# Mutating a minibinder against 5-formyltetrahydrofolate cyclo-ligase

The target is 5-formyltetrahydrofolate cyclo-ligase from Psychrosphaera, possibly a single domain of it.

Target sequence: MESRQQLRASIRKRRNLLTAEQQTEAAELLKNNALKLIQSGQSIALYLTNDGEVNTAPLIEHLRELDTPLLFPVLHSFCSGYLNFQYVNRQTNWTTNKYGITEPAPNALTTAHLSNIDIIFMPLVAFDTNGNRLGMGGGYYDRTLANINQLSKKPTLVGLAHDCQEVEHLNSEQWDIPINMIVTPTRIIRI

Starting binder: MTEAEKLRNQLENAAKQAKNSTKNLYHAVKPGGDDDLEFMQEKFEDIKDSLEEIEEVIEELKELQ

Every structure here is modeled, and every verdict on binding is a prediction drawn from the modeled interface, not a measurement.

## E53→L

Does E53→L make the binder hold the target better?

Prediction: No, it binds far worse.

In the binder's second helix, E53 rests against target K13 and N16 and hydrogen-bonds to N16. Leucine keeps only the packing on N16. New hydrogen bonds appear elsewhere, but apparently cannot make up for losing a polar partner here. The starting design remains the parent sequence, the best so far and the basis for the next mutant.

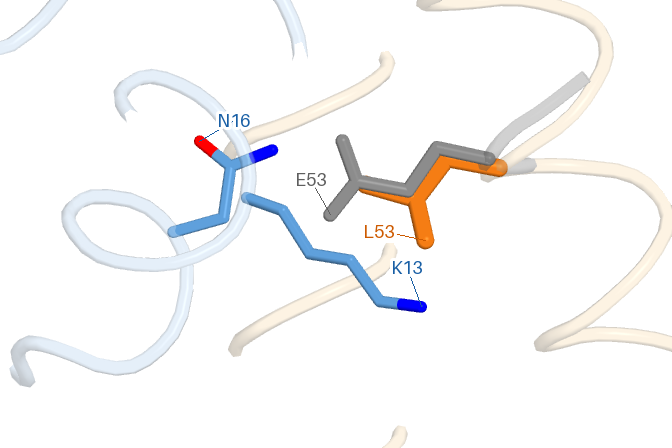
E53→L beside target K13 and N16, with the old side chain gray, the new one orange and target residues blue. Dashes in these pictures mark polar contacts in a single prediction; the text follows the consensus of the predictions, so the two can differ.

## H27→F

Would the H27→F mutant be preferred over the parent sequence?

Prediction: No, neither binds better.

H27, in the binder's first helix, lies against target Y99 and G100. Phenylalanine keeps both contacts and reaches target T96 too. Either ring seems to fit, and the mutation is not kept.

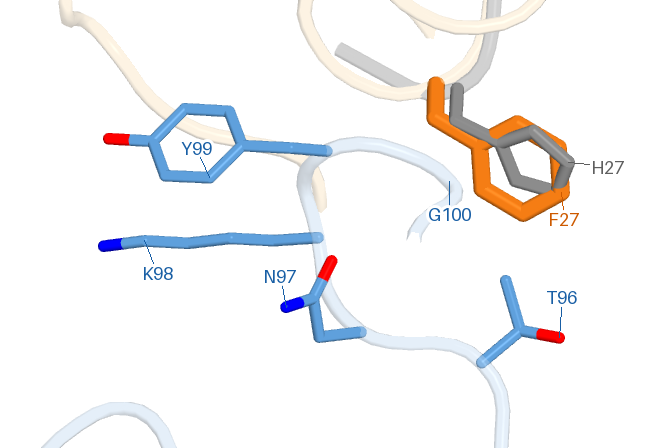
H27→F with target residues T96 through G100.

## M1→I and E45→I

Would ordering M1→I with E45→I give us a better binder?

Prediction: No, a much worse one.

The binder's N-terminal methionine packs against target T19, which isoleucine only grazes. In the second helix, I45 touches target Q5 as E45 does, but without the charge. Binder H27 also loses contact with target Y99. Either mutation could be responsible, and both are dropped.

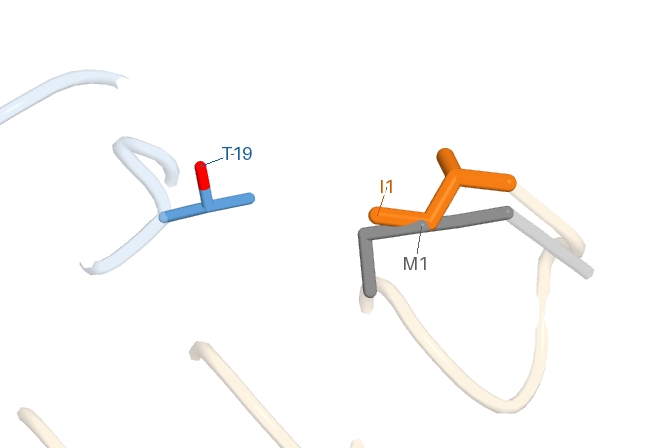
M1→I beside target T19.

## N13→Y

If we introduce N13→Y, does binding go down?

Prediction: Yes, it drops sharply.

From the first helix, binder N13 hydrogen-bonds to the backbone of target N16 and L18. With tyrosine, the model finds no reliable placement for the binder. A bulky ring probably cannot replace a small amide fitted so closely to the target's main chain.

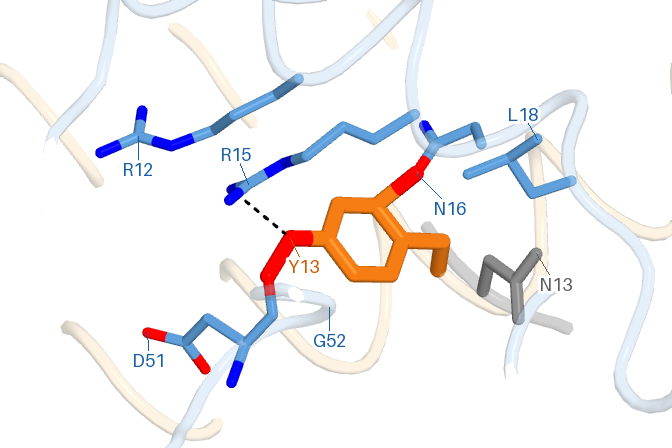
N13→Y among target R12, R15, N16, L18 and D51.

## F39→H

What is the effect of F39→H on binding?

Prediction: Negative.

F39, in the binder's second helix, packs against target Y99. Histidine gives that up and merely brushes target G138. Binder D36 loses its hydrogen bond to Y99, and binder E42 its salt bridge to target R8. The smaller, more polar ring may support this region less well, so F39 stays.

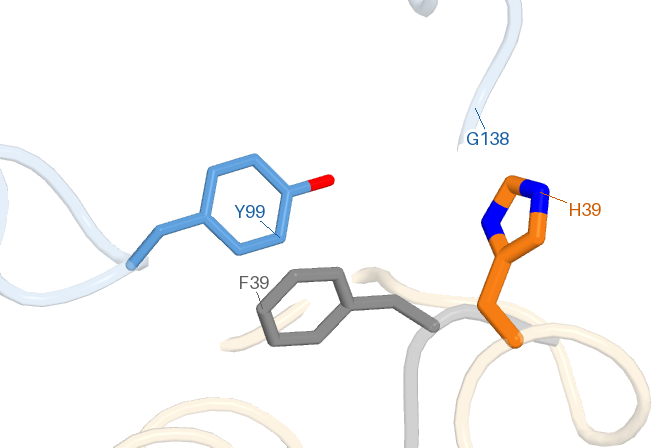
F39→H with target Y99 and G138.

## Q17→N

Does Q17→N improve binding?

Prediction: Yes, binding goes up.

Binder Q17, in the first helix, packs against target R12 and D51 and hydrogen-bonds to target N16 and the backbone of D51. Asparagine, one carbon shorter, keeps these partners but bonds to the D51 side chain instead. An amide paired with a carboxylate plausibly explains the gain, even though binder D49 loses its salt bridge to R12. This mutant becomes the parent sequence.

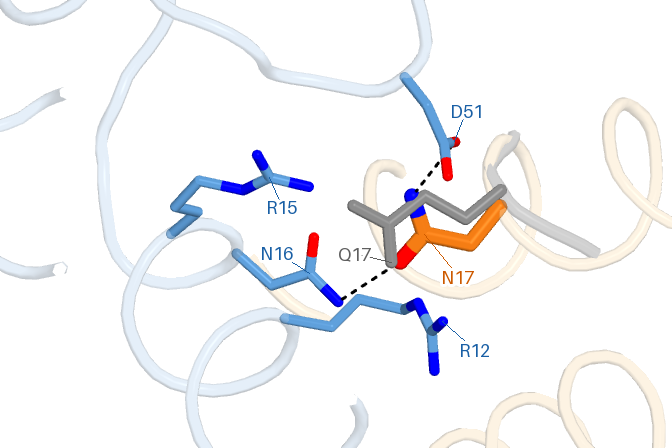
Q17→N among target R12, R15, N16 and D51.

## H27→F and P31→Y

Would a mutant with H27→F and P31→Y be preferred over the parent sequence?

Prediction: Yes, it binds better.

F27 again adds target T96 to its contacts with Y99 and G100. Further along the first helix, P31 has no lasting contact, whereas tyrosine lies against target K98. Binder A28 gains a backbone-to-backbone hydrogen bond with K98 and packs on Y99. Binder D36 now touches K98, while binder D34 loses its salt bridge there.

An aromatic ring suits lysine's long side chain, and removing proline may relax the helix. H27→F alone was neutral earlier, which hints at Y31 or the combination, but P31→Y is never tested alone. Both mutations join N17 in the parent sequence.

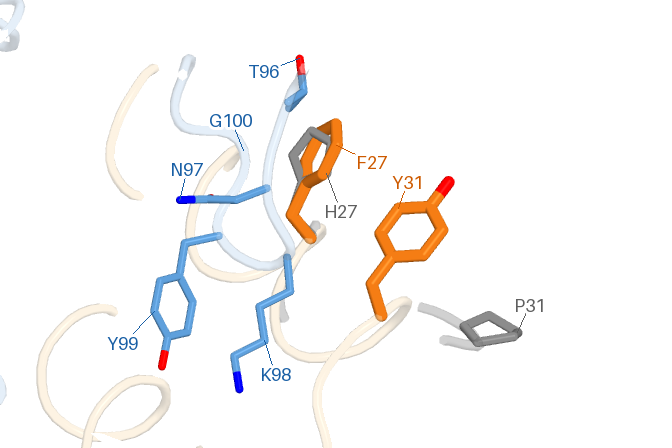
H27→F and P31→Y with target residues T96 through G100.

## E56→M

Would ordering E56→M get us a better binder?

Prediction: No, an equivalent one.

E56, in the second helix, forms a salt bridge with target K13. Methionine makes no persistent contact, and binder Q10 slips off target N16. The bridge seems to contribute little, perhaps because water competes for it. The parent sequence is unchanged.

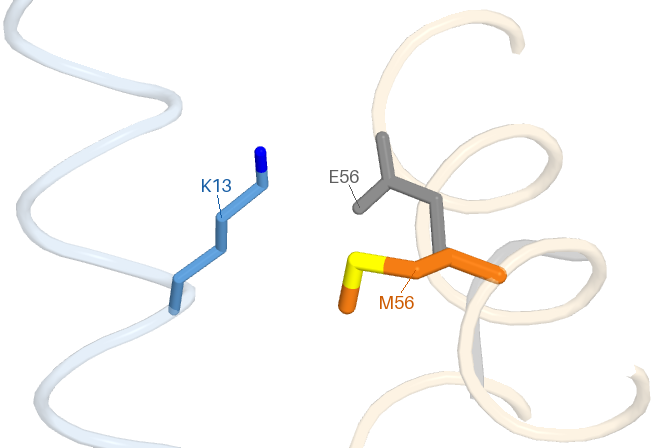
E56→M beside target K13.

## K16→V and E45→K

If we introduce K16→V and E45→K, does binding fall?

Prediction: Yes, it falls steeply.

In the parent sequence, binder K16 skims target D51 and binder E45 packs against target Q5. The mutant cannot be docked with confidence. Valine is a poor helix former, and lysine brings positive charge toward an arginine-rich target helix. Either could do the harm.

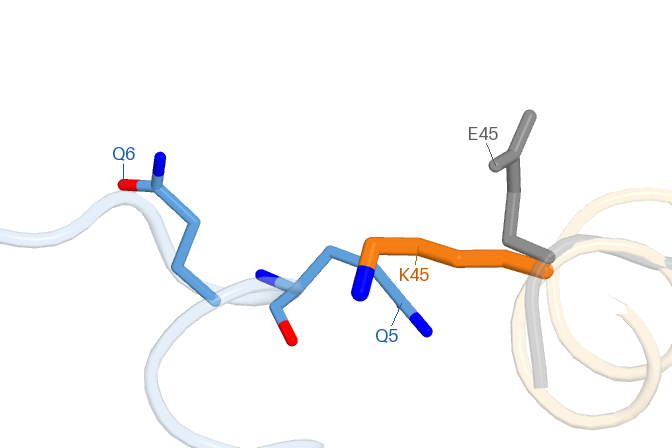
E45→K near target Q5 and Q6, with the mutant laid onto the parent sequence's pose.

## N24→D and F39→L

What do N24→D and F39→L do to binding, in brief?

Prediction: The effect is strongly negative.

Binder N24, in the first helix, hydrogen-bonds to the backbone of target Y99. Aspartate hardly reaches it, perhaps because a carboxylate cannot donate a hydrogen bond. L39 still packs on Y99, though without a ring. Binder K23, F27 and A28 each lose a contact with this stretch of the target. The blame cannot be assigned to one mutation.

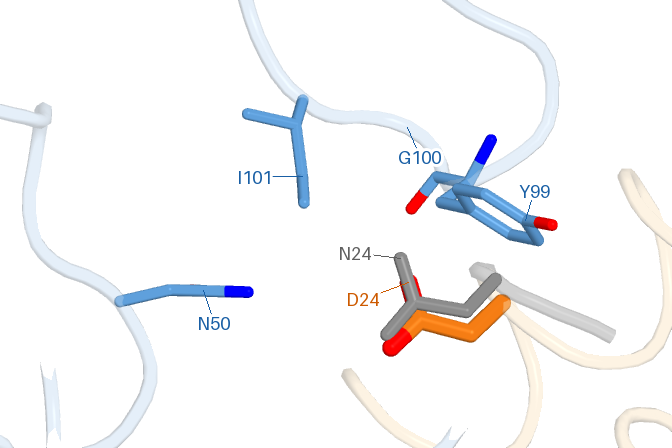
N24→D with target N50, Y99, G100 and I101.

## A14→E

Does A14→E strengthen binding?

Prediction: No, it binds worse.

Binder A14, in the first helix, only just reaches target N16. Glutamate packs against it and forms a hydrogen bond, and binder E53 gains a salt bridge to target K13. But binder Q10 loses its packing on N16, E53 its hydrogen bond to N16, and binder N17 its bond to target D51. The new contact appears to disrupt a better network, so alanine stays.

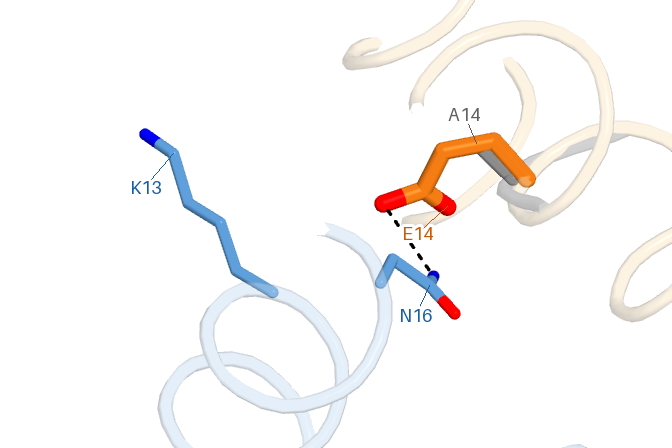
A14→E with target K13 and N16.

## E45→D

Would E45→D be preferred over the parent sequence?

Prediction: No, the two bind about equally.

Aspartate keeps the negative charge and the packing against target Q5, while binder E42 gains a salt bridge to target R4. A shorter acid is evidently tolerated but offers no advantage, and E45 stays.

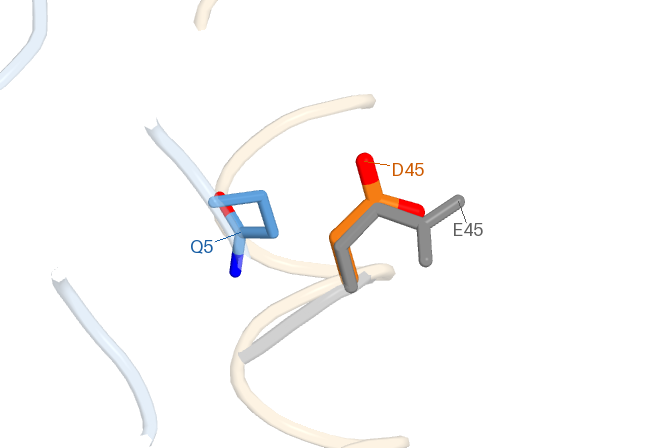
E45→D beside target Q5.

## A28→Y and F39→H

Would ordering A28→Y with F39→H give us an improved binder?

Prediction: No, a far worse one.

Y28 touches target Y99 as alanine does, but loses the backbone hydrogen bond to target K98. H39 this time packs on Y99 and G138. Binder N24 loses its bond to Y99, and binder K23 and D36 also shed contacts. Tyrosine may prop the backbones apart, but F39→H was already unfavorable alone, so both may contribute.

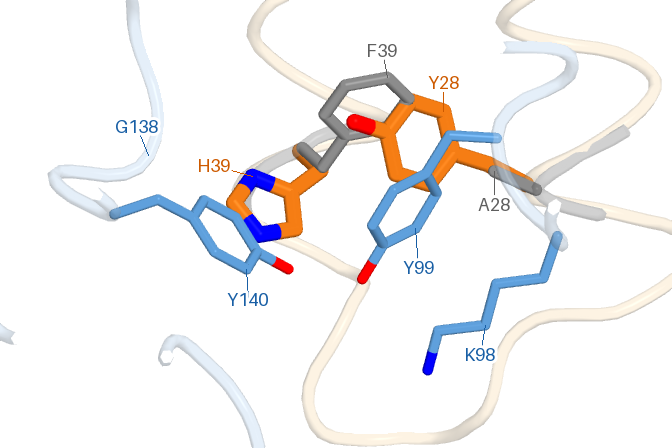
A28→Y and F39→H with target K98, Y99, G138 and Y140.

## K23→Y and S50→E

If we make K23→Y and S50→E, does binding go down?

Prediction: Yes, by a wide margin.

In the parent sequence, binder K23 rests on target G100 and binder S50 lightly touches target R12. The mutant has no dependable modeled position. Both replacements add bulk, so crowding is possible, but there are no new contacts to show what goes wrong.

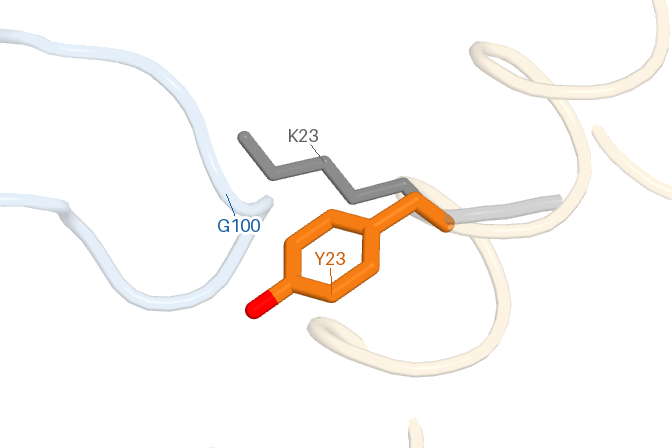
K23→Y near target G100, with the mutant laid onto the parent sequence's pose.

## N13→L and D46→E

In a word or two, how do N13→L and D46→E affect binding?

Prediction: Very negatively.

Binder D46, in the second helix, forms salt bridges with target R8 and R12 and a hydrogen bond with Q5. Glutamate keeps the charge but lengthens the reach, while leucine cannot make the side-chain hydrogen bonds of binder N13. Again the model cannot settle on a complex. The earlier N13→Y result makes position 13 a suspect, without clearing D46→E.

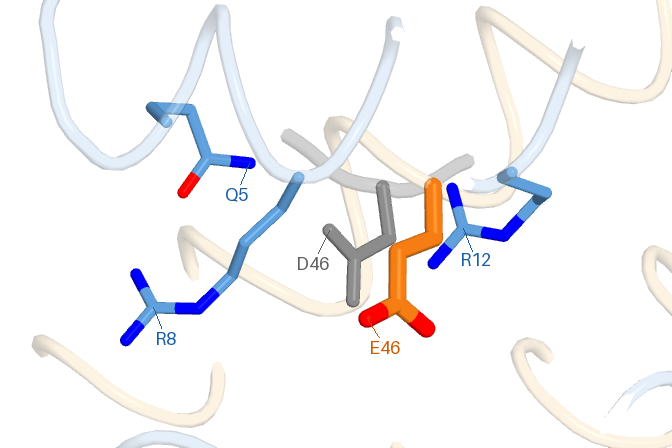
D46→E with target Q5, R8 and R12.

## K43→Y and S50→Q

Do K43→Y and S50→Q make the binder engage the target better?

Prediction: No, it binds worse.

Binder K43 sits near the like charge of target R8. Tyrosine removes that repulsion but scarcely touches target I101, while Q50 packs against target R12 more fully than serine. However, binder N17 loses its hydrogen bond to target D51, and binder K23 and E42 lose packing. These losses may outweigh the local gains, and neither mutation is kept.

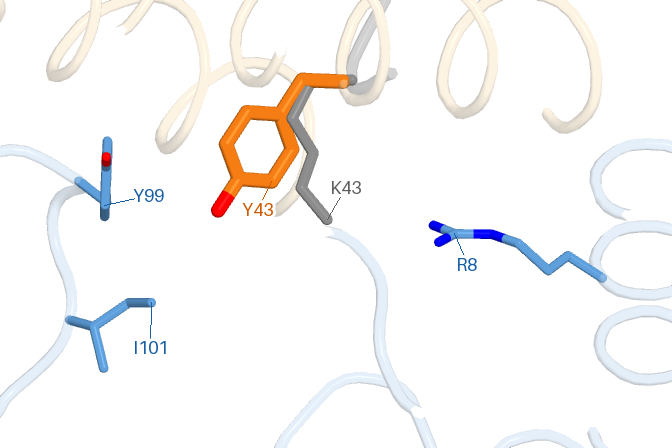
K43→Y with target R8, Y99 and I101.

## K23→R

Would K23→R be preferred over the parent sequence?

Prediction: No, neither has the edge.

Arginine keeps lysine's packing on target G100 and adds a hydrogen bond to its backbone. The extra bond brings no evident benefit, and the contacts do not say why. K23 stays.

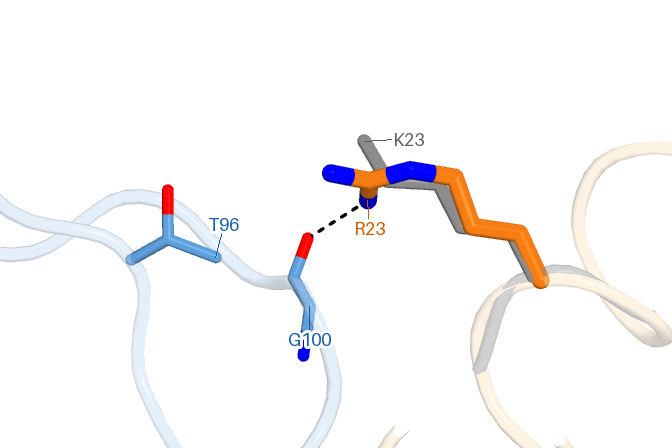
K23→R with target T96 and G100.

## M1→L and Y31→F

Would ordering M1→L with Y31→F give us a better binder?

Prediction: No, a worse one.

Leucine, like isoleucine before it, makes only glancing contact with target T19. F31 packs on target K98 as tyrosine does, but lacks the hydroxyl. Weaker packing at the N-terminus could explain the decline, though the two mutations are not separated. Both are dropped.

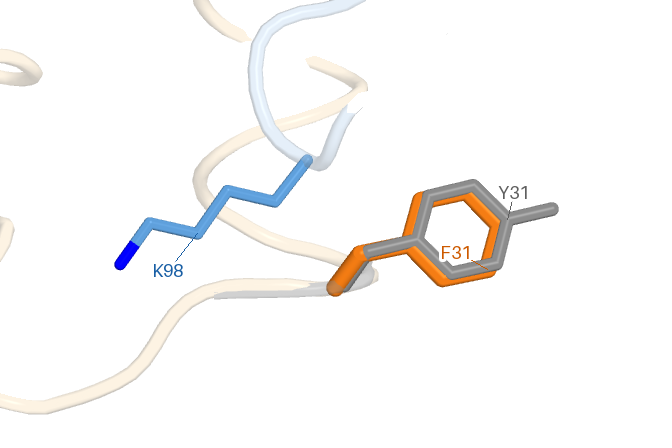
Y31→F beside target K98.

## What this target wants

The best design carries Q17→N, H27→F and P31→Y, and is predicted to bind far better than the starting one.

Final binder: MTEAEKLRNQLENAAKNAKNSTKNLYFAVKYGGDDDLEFMQEKFEDIKDSLEEIEEVIEELKELQ

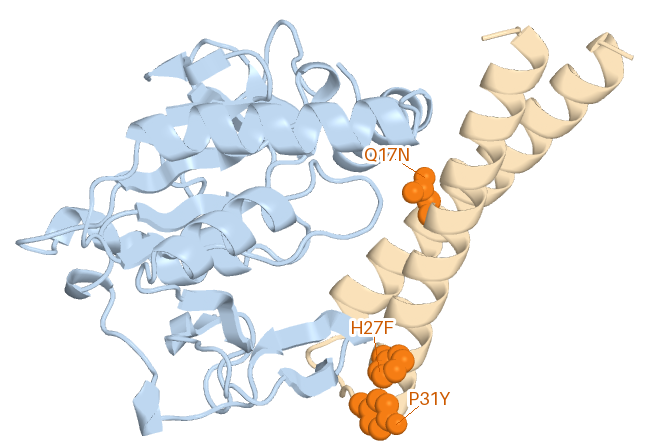
The final complex, with the target pale blue, the binder pale orange and side chains that differ from the start as orange spheres.

Around target N16, L18 and D51, the predictions favor short amides: binder N13 for the target's backbone and N17 for the N16 and D51 side chains. They also favor a small residue at binder position 14 and glutamate over leucine at 53.

Around target T96 to G100, the favored design offers aromatic rings at binder positions 27, 31 and 39, with N24 and a small A28 bonding to the target's backbone. Facing target Q5, R8 and R12, it keeps the acidic binder residues E42, E45, D46 and D49. It also keeps M1 against target T19, although this and several of the other preferences rest on paired mutations or untested contacts.

The predictions tolerate arginine at binder position 23, aspartate at 45 and methionine at 56. They disfavor bulky or hydrophobic replacements for N13, histidine at 39, and new contacts that come at the expense of existing hydrogen bonds.